Student: The target is a bacterial toxin with this sequence: MTGPEIEFEWDDAKSDACFEERGFDFEYAAQIFLGPVLQKPDDRKEYGEPRIRAAGLIEGIPFMVVYTVRGTCLRIISARKMHRKEWIKWQN

The starting binder is this antibody Fv: VH: QVQLVQSGAEVKKPGASVKVSCKAFGYTFTDYYMHWVRQAPGQGLEWVGWINAGNGQTNYAQKFQGRVTMTRDTSISTAYMELSRLRSDDTAVYYCARSPFPFFILDIWGQGTMVTVSS VL: DIQMTQSPSSVSASVGDRVTIACRASESVIVLLNWYQQRPGKAPQLLIYAADNLQSGVPSRFSGSGSGTDFTLTINSLQPEDFATYYCQQGFSSPTTFGGGTKLEIK

This is the structural model for those sequences.
């Protein structure tokens, strides 16, 4: 008997583009979820599905991951490094 | 079979410390958070904190910051919670419960460990 | 911190009844709301995760609904083994927080 399985998914082309443009892919960015994350609803626009902004650290460097939840699957939509000012503002 | 087995009941005096263990069976221990949740007699559930069993990072509820330490030993798939400077209102059943990343879905719970603090 | 408010705090019902339990979050948790059942003297057990997903092995008479701040647990055709305390818990933000519980009693 197994509990809930949480899987990540993404558009491979978007993840590859992120790697080419920014030097990391969505699989790397998903590492923020191994530690504490700060999350807020992404209500900047109406997206048809709820989106969530998650801020966390990978090796001390802050990242922002935007994802949506489909059942028990997390679909990563975008990922970027956060500027230090932005990270500080997100803390409080 | 996926299972969490906790150490036995403890009776302590105010000012002492207690260390509760939680041994995991039937899954990859290092792939999950381990949470600790307590329940005072007749009361609801109160989150104490979590440890990432893989990397050892912790996150504690502010109420327990400075009094709780969570550790794990990956060689025996065991998580520990130590609560120090005990007082009578720490009397509770302490549960361990795992959750998958990244959501805190507590899908498997230990049987609970009663900790009684009395003079 | 996100506060979780459950209502009612207790309910008396008969076998075969339909029971609903409400949970309200002080701010949006999207759909990241879980439900637990705790029988007397036992550890809690996961019933429903992420608002409306039944945990493996949970009878289909249990269902969940809601999003944002307002969530409902429904038990259709209440059975004797369903008399327990039910807790909601938000899994969205640290610290994770629980509702105060709803005690379901037979009458």
């Amino acid at each position: 008997m197994t509990g809930p399985e949480i899987e990540f998914e993404w558009d491979d082309a978007k993840s590859d583009a992120c790697f080419e443009e920014r030097g990391f892919d969505f699989e790397y960015a998903a590492q923020i979820f191994l530690g504490p994350v700060l999350q807020k609803p992404d209500d900047r626009k109406e997206y048809g599905e709820p989106r969530i902004r998650a801020a966390g650290l990978i090796e001390g460097i802050p990242f922002m991951v935007v994802y949506t939840v489909r059942g028990t699957c997390l679909r990563i939509i975008s990922a970027r490094k956060m500027h230090r000012k932005e990270w500080i503002k997100w803390q409080n | 079979q996926v299972q969490l087995v906790q150490s036995g009941a403890e009776v302590k005096k105010p000012g002492a410390s207690v260390k509760v263990s939680c041994k995991a069976f039937g899954y990859t221990f290092t792939d999950y958070y381990m949470h600790w949740v307590r329940q005072a007699p007749g009361q609801g559930l109160e989150w104490v904190g979590w440890i990432n069993a893989g990397n050892g990072q912790t996150n504690y509820a502010q109420k327990f910051q400075g009094r709780v330490t969570m550790t794990r030993d990956t060689s025996i798939s065991t998580a520990y919670m130590e609560l120090s400077r005990l007082r009578s209102d720490d009397t509770a059943v302490y549960y361990c419960a795992r959750s998958p990343f990244p959501f805190f879905i507590l899908d498997i719970w230990g049987q609970g460990t009663m900790v009684t603090v009395s003079s | 911190d996100i506060q979780m408010t459950q209502s009612p705090s207790s309910v008396s019902a008969s076998v075969g009844d339909r029971v609903t339990i409400a949970c309200r979050a002080s701010e949006s948790v999207i759909v990241l709301l879980n439900w637990y059942q705790q029988r007397p003297g036992k550890a809690p057990q996961l019933l429903i995760y992420a608002a409306d997903n039944l945990q493996s092995g949970v009878p289909s008479r249990f269902s969940g609904s809601g999003s944002g701040t307002d969530f409902t647990l429904t038990i259709n055709s209440l059975q004797p083994e369903d008399f327990a305390t039910y807790y909601c818990q938000q899994g969205f933000s640290s610290p994770t927080t629980f509702g105060g519980g709803t005690k379901l009693e037979i009458k």

Where do they meet?

Tutor: Every structure and binding outcome here is computed, not measured. Numbering is sequential along each chain, and VH or VL marks binder residues. The VH CDR-H3 loop covers a hydrophobic target patch including Ile6, Phe33, Leu34 and Leu74. Target Pro4 sits among VH Ile105, VH Asp107, VL Leu46 and VL Tyr49. VL Ile30 and VL Phe92 cover the target strands carrying Gln39, Pro41 and Ile52. Each trial is compared with the parent, the best design so far.

Student: Assuming VH p.Pro100Lys/VL p.Phe92Tyr were built, would it beat the starting design?

Tutor: Probably not; it is predicted to fall short. VH Pro100 rests on target Ile6, while VL Phe92 lies along target Gln39 to Pro41. The variant has no reliable pose. Both substitutions add polarity at packing contacts, so either could be responsible.

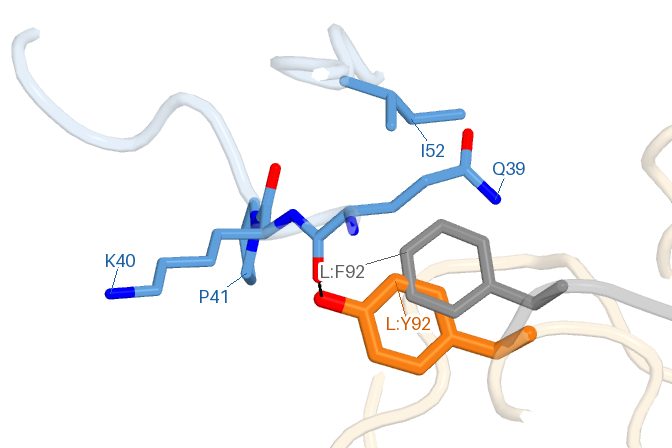
VL p.Phe92Tyr is shown with the old side chain gray, the new one orange, and target Gln39, Lys40, Pro41 and Ile52 blue. In every panel, a dashed line is a polar contact in that particular model; the discussion ignores those that don't recur across predictions.

Student: Should I worry that VH p.Arg98His/VL p.Ser56Thr might wreck binding?

Tutor: Yes, binding is predicted to worsen. VH Arg98 has no stable target contact, and VL Ser56, in CDR-L2, only grazes target Met1 and Thr2. With the variant's placement uncertain, the contacts don't explain the loss.

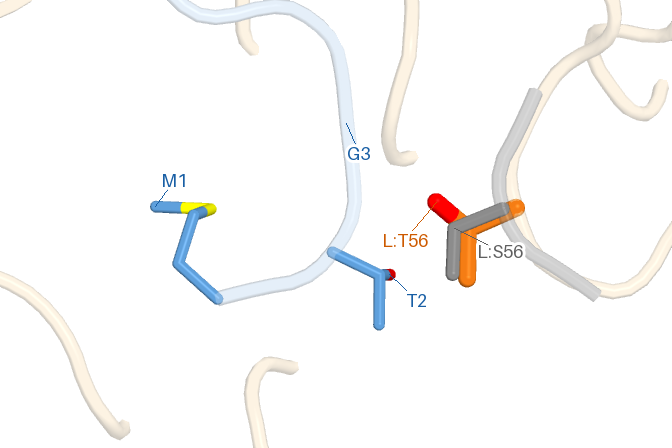
VL p.Ser56Thr appears beside target Met1, Thr2 and Gly3.

Student: If I introduce VH p.Phe101Leu/VL p.Tyr49Leu, what happens to binding?

Tutor: Predicted binding increases, and this becomes the parent. VH residue 101 trades target Leu34 for Ile6 and Phe33. VL residue 49, in the framework, keeps target Thr72 but releases Pro4. Nearby packing rearranges, with VH Phe103 leaving target Tyr67 for Val37. Smaller aliphatic side chains may fit better than the rings, though neither substitution can take sole credit.

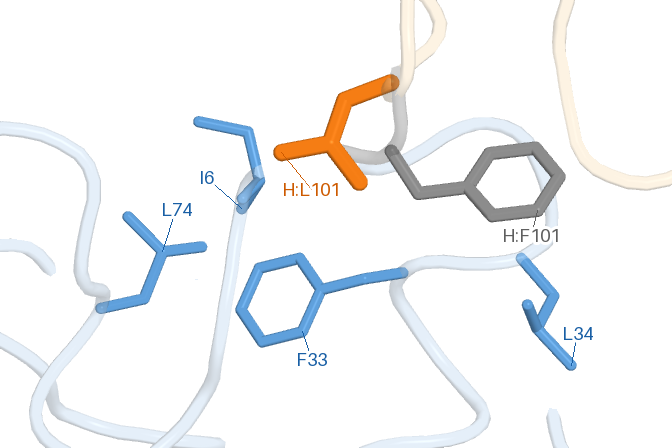
VH p.Phe101Leu is drawn with target Ile6, Phe33, Leu34 and Leu74.

Student: Is VL p.Phe92Trp something I'd regret ordering?

Tutor: Probably; modelled binding gets worse. In the parent, this CDR-L3 phenylalanine lies against target Gln39 and Lys40, and its backbone hydrogen-bonds to Gln39. Tryptophan gives no dependable pose, perhaps because its double ring is too bulky beside that strand.

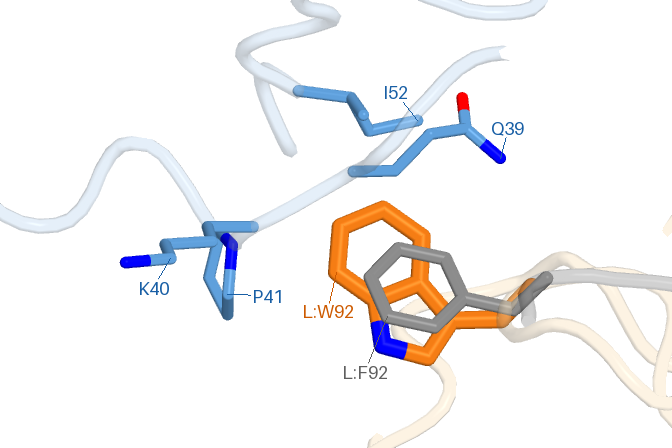
VL p.Phe92Trp is shown with target Gln39, Lys40, Pro41 and Ile52.

Student: Would VH p.Asp107Lys, once built, outbind the parent?

Tutor: Probably not; it is predicted to fall far short. VH Asp107 only brushes target Pro4, and the lysine variant cannot be placed confidently. So light a contact explains little; reversing the charge might disturb the base of CDR-H3.

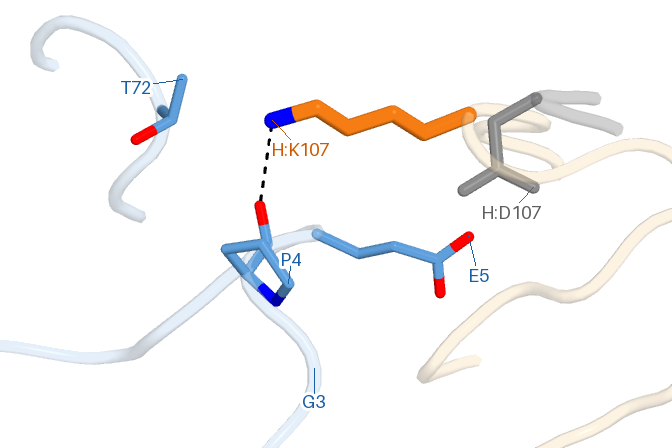
VH p.Asp107Lys appears with target Gly3, Pro4, Glu5 and Thr72.

Student: I'm worried VH p.Pro102Leu might spoil binding. Should I be?

Tutor: Yes, binding is expected to weaken. VH Pro102 just skims target Phe33 and Gly35 in this parent, and leucine yields no trustworthy pose. Proline restricts the backbone, so its value may lie in shaping the loop.

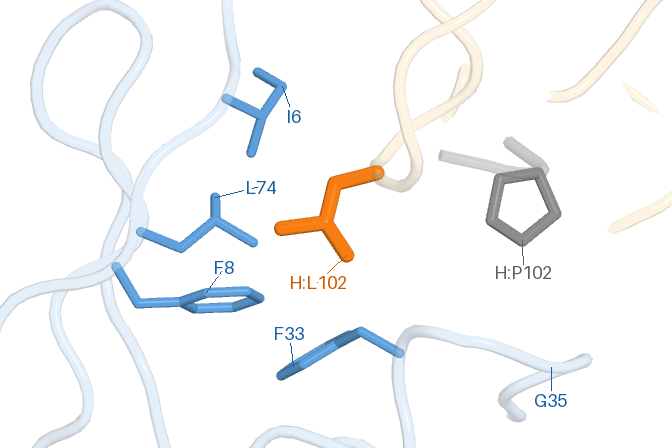
VH p.Pro102Leu is laid onto the parent's pose, near target Ile6, Phe8, Phe33, Gly35 and Leu74.

Student: What happens to binding with VL p.Ile30Tyr?

Tutor: It is predicted to decrease. VL Ile30, in CDR-L1, nestles against target Pro41, Pro50 and Ile52. No clear pose emerges with tyrosine, whose long, polar-tipped ring may not fit that nonpolar cluster.

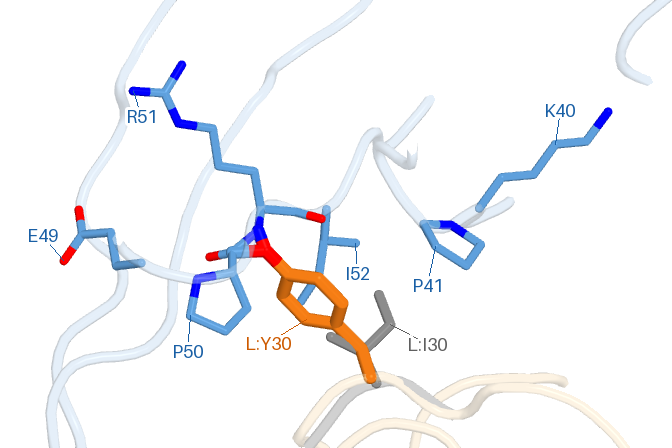
VL p.Ile30Tyr is drawn among target residues including Pro41, Pro50 and Ile52.

Student: Would I regret ordering VH p.Ile105Leu/VL p.Leu49Ile?

Tutor: No, it greatly improves predicted binding and becomes the parent. VH residue 105 moves from target Ile6 to Pro4, and VL Ile49 reaches that same proline while keeping target Thr72. VH Pro102 also settles onto target Phe33 and Gly35. These substitutions change branching without changing size, so the pair probably encloses target Pro4 more snugly. Their separate shares are unknown.

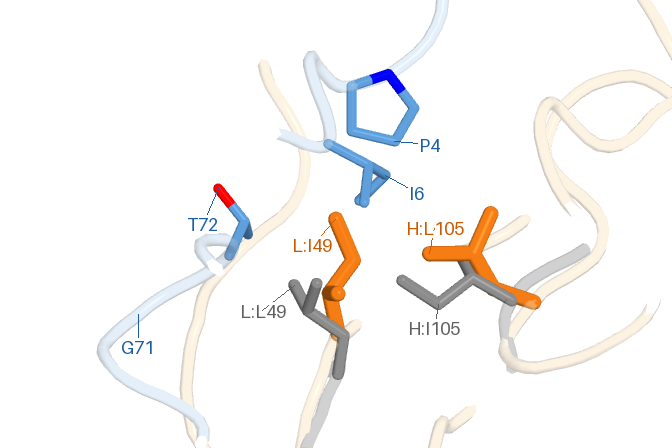
VH p.Ile105Leu/VL p.Leu49Ile is shown with target Pro4, Ile6, Gly71 and Thr72.

Student: Assuming VL p.Ile30Met/p.Phe92Leu were made, would it beat the parent?

Tutor: Probably not; computed binding is far weaker. Both original side chains press on target Pro41 and Ile52, and the variant has no convincing pose. Exchanging a branched residue for a flexible one while removing the neighbouring ring may loosen this shared patch.

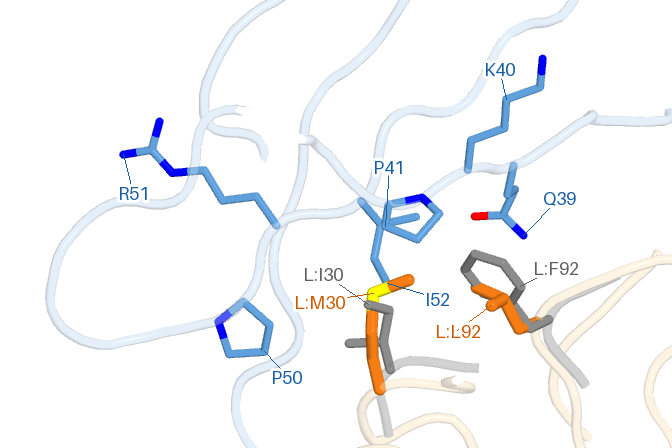
VL p.Ile30Met/p.Phe92Leu appears with target Gln39 to Pro41 and Pro50 to Ile52.

Student: Should I fear for binding with VH p.Pro102His/p.Phe104Thr?

Tutor: Yes, it is predicted to worsen sharply. VH Pro102 sits on target Phe33 and Gly35, and VH Phe104 on target Ile6. The new contacts are uncertain, but two more polar residues plausibly suit this greasy surface poorly.

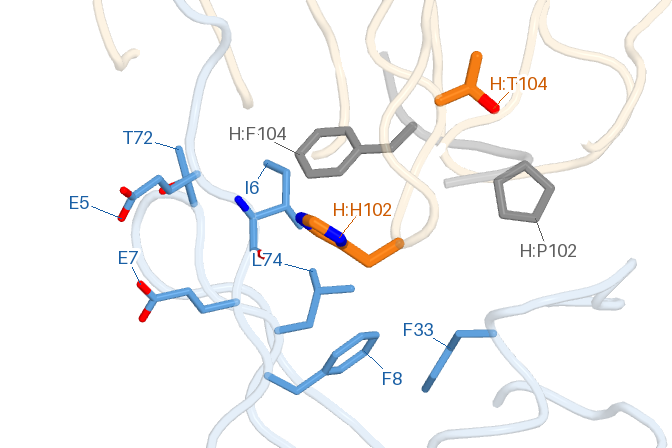
VH p.Pro102His/p.Phe104Thr is laid onto the parent's pose, near target Ile6, Phe8, Phe33 and Leu74.

Student: Suppose I introduce VL p.Ile49Gln. How does binding respond?

Tutor: Predicted binding drops steeply. VL Ile49 spans target Pro4 and Thr72, whereas the glutamine variant finds no reliable placement. An amide needs hydrogen-bond partners and is probably a poor match for the proline ring.

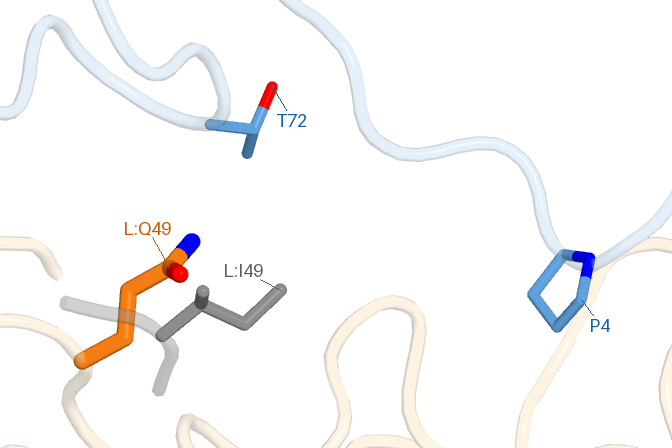
VL p.Ile49Gln is drawn beside target Pro4 and Thr72.

Student: Is VH p.Pro102Leu/VL p.Ser28Arg an order I'd regret?

Tutor: Probably; modelled binding gets much worse. VH Leu102 keeps target Phe33, loses Gly35 and reaches Ile6, Phe8 and Leu74. Where serine only grazes target Pro41, VL Arg28 leans on it and forms a salt bridge with target Asp43. However, VH Phe103 loses target Phe33, and VH Phe104 loses target Ile6. Leucine, also unfavorable alone, may gain its contacts at its neighbours' expense.

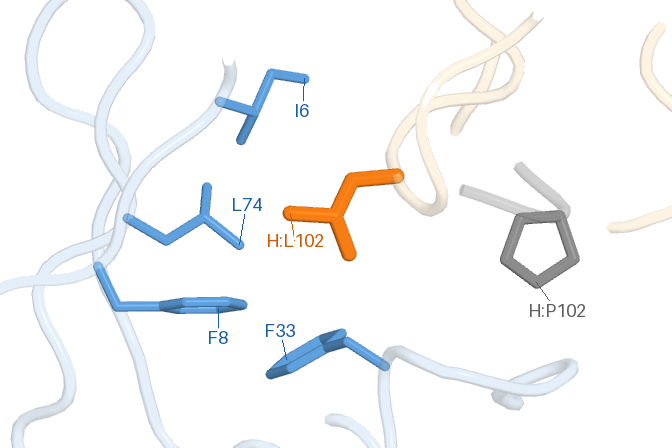
VH p.Pro102Leu is shown with target Ile6, Phe8, Phe33 and Leu74, the parent laid onto the new pose.

Student: If VH p.Asp107Ser/VL p.Phe92Tyr were built, would it outdo the parent?

Tutor: Probably not; it is predicted to trail badly. VH residue 107 leaves target Gly3 and Pro4 to hydrogen-bond with target Glu5, which also forms a salt bridge with VH Arg98. VL Tyr92 adds hydrogen bonds to the target backbone but stops packing against Lys40, Pro41 and Ile52. VH Leu105 and VL Leu46 both release target Pro4. The polar gains apparently cannot repay the lost packing.

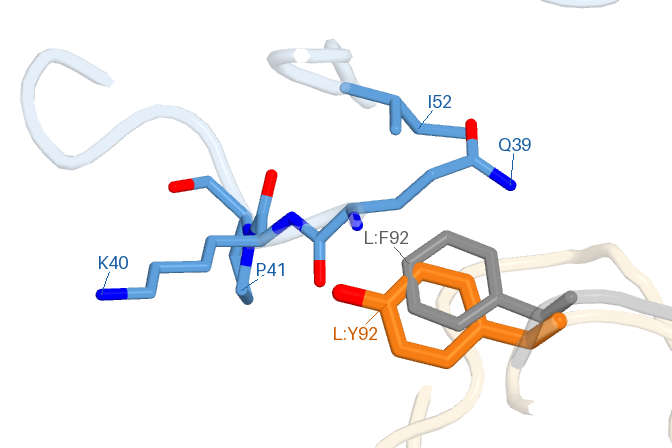
VL p.Phe92Tyr appears with target Gln39, Lys40, Pro41 and Ile52.

Student: I'm worried about binding with VH p.Leu105Pro. Should I be?

Tutor: Yes, a large loss is predicted. VH Leu105 rests on target Pro4, while proline makes no lasting contact. VL Leu46 also loses target Pro4, and VH Pro102 loses target Phe33, despite gains elsewhere in the loop. Proline probably lacks the reach and may bend the backbone.

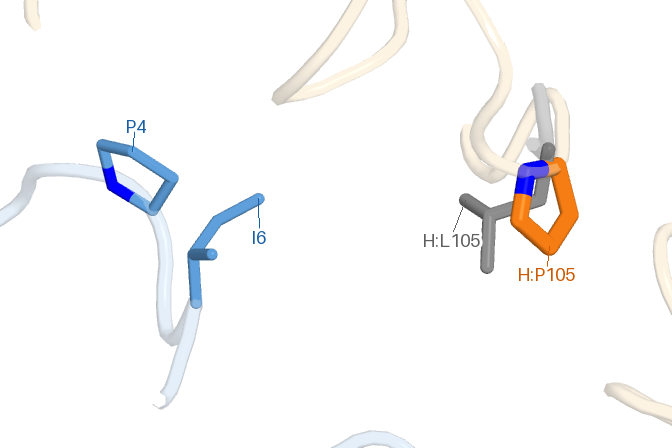
VH p.Leu105Pro is drawn with target Pro4 and Ile6.

Student: What does introducing VH p.Phe104Glu/p.Leu105Ile do to binding?

Tutor: Computed binding decreases greatly. VH Glu104 loses the ring's hold on target Ile6, and VH Ile105 merely brushes target Pro4 and Ile6. VH Phe103 also exchanges target Phe33 for Leu74. A charge beside the hydrophobic patch and a looser fit at target Pro4 may both contribute.

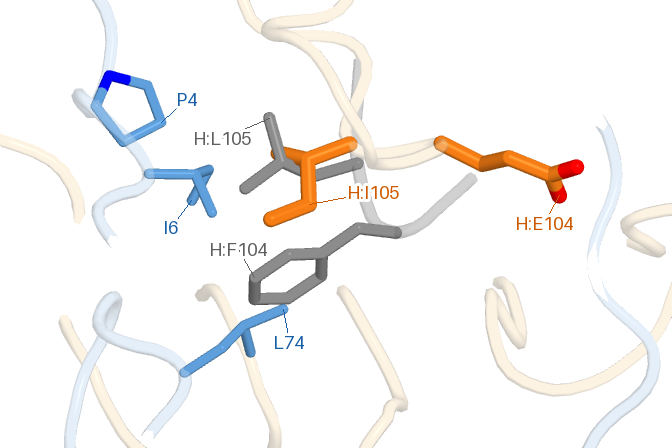
VH p.Phe104Glu/p.Leu105Ile is shown with target Pro4, Ile6 and Leu74.

Student: Would I be sorry to order VH p.Asp107Leu/VL p.Phe92His?

Tutor: Probably; predicted binding is far worse. VH Leu107 gives up target Gly3 and Pro4. VL His92 retains target Gln39, including the hydrogen bond, but loses Lys40, Pro41 and Ile52. The pose shifts, and VH Trp50 and VH Pro102 lose packing too. Weakening two separate anchors may let the binder slide.

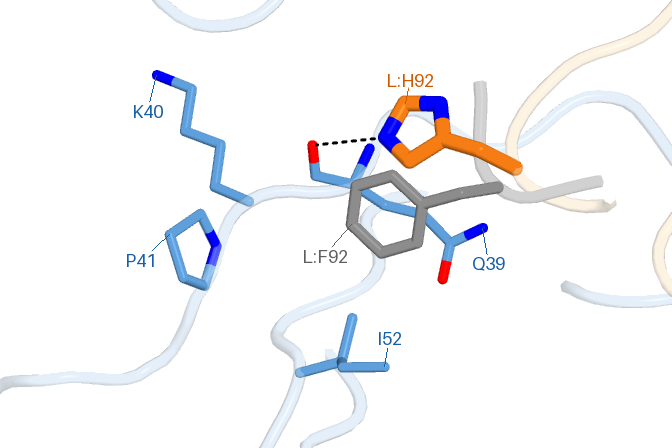
VL p.Phe92His appears beside target Gln39, Lys40, Pro41 and Ile52.

Student: Assuming VL p.Ile30Val were built, would it beat the parent?

Tutor: Most likely, yes; predicted binding improves, making it the parent. Valine is one carbon smaller yet still meets target Pro41, Pro50 and Ile52. Elsewhere, VH Val2 gains contact with target Thr2. The unchanged local contacts don't explain the gain, though less bulk may let the binder settle better.

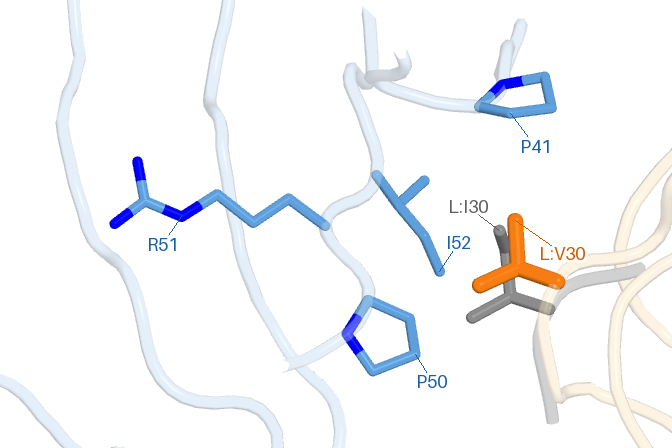
VL p.Ile30Val is drawn with target Pro41, Pro50, Arg51 and Ile52.

Student: Should I worry that VL p.Phe92Asp might ruin binding?

Tutor: Yes, it is expected to worsen greatly. VL Asp92 keeps the backbone hydrogen bond to target Gln39 but none of the ring's packing on target Gln39, Lys40, Pro41 and Ile52. The pose shifts, taking VH Trp50 off target Pro36. The hydrogen bond alone seems insufficient.

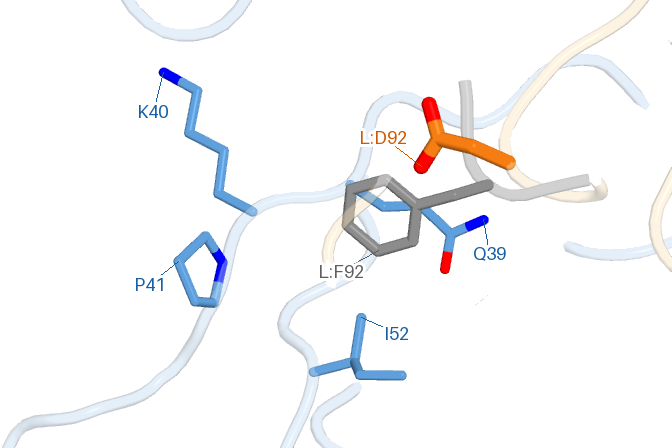
VL p.Phe92Asp is shown with target Gln39, Lys40, Pro41 and Ile52.

Student: Which design comes out best overall?

Tutor: The one carrying VH p.Phe101Leu/p.Ile105Leu and VL p.Ile30Val/p.Tyr49Ile. Its interface is confidently modelled, and it is predicted to bind far better than the start. Its sequence is: VH: QVQLVQSGAEVKKPGASVKVSCKAFGYTFTDYYMHWVRQAPGQGLEWVGWINAGNGQTNYAQKFQGRVTMTRDTSISTAYMELSRLRSDDTAVYYCARSPLPFFLLDIWGQGTMVTVSS VL: DIQMTQSPSSVSASVGDRVTIACRASESVVVLLNWYQQRPGKAPQLLIIAADNLQSGVPSRFSGSGSGTDFTLTINSLQPEDFATYYCQQGFSSPTTFGGGTKLEIK

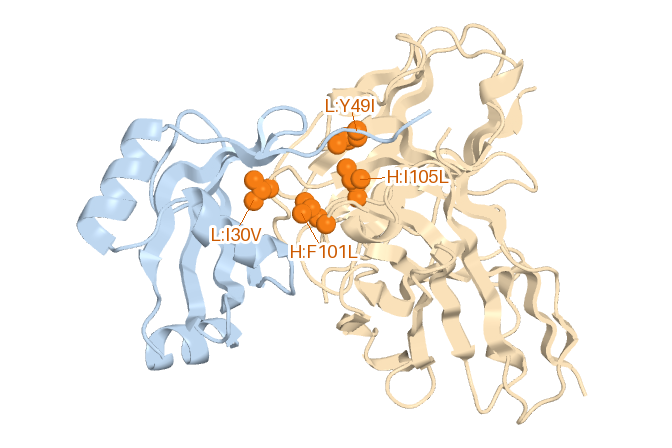
The whole final complex has the target pale blue, the binder pale orange, and side chains that differ from the start as orange spheres.

Student: So what does this target want from a binder?

Tutor: The predictions favor closely fitted nonpolar side chains in three places. Around target Pro4, they favor VH Leu105 paired with VL Ile49, alongside VL Leu46 and a retained VH Asp107. Over target Ile6, Phe8 and Phe33, they favor a hydrophobic VH loop of Pro100, Leu101, Pro102, Phe103 and Phe104. At target Pro41 and Ile52, they favor small, branched VL Val30 beside VL Phe92, which combines ring packing with a backbone hydrogen bond.

They argue against extra bulk at VL 30 or 92, polar replacements for packing residues, removing VH Pro102, and placing proline at VH 105 or lysine at VH 107. Added hydrogen bonds and salt bridges bring no predicted benefit in the variants that lose this packing.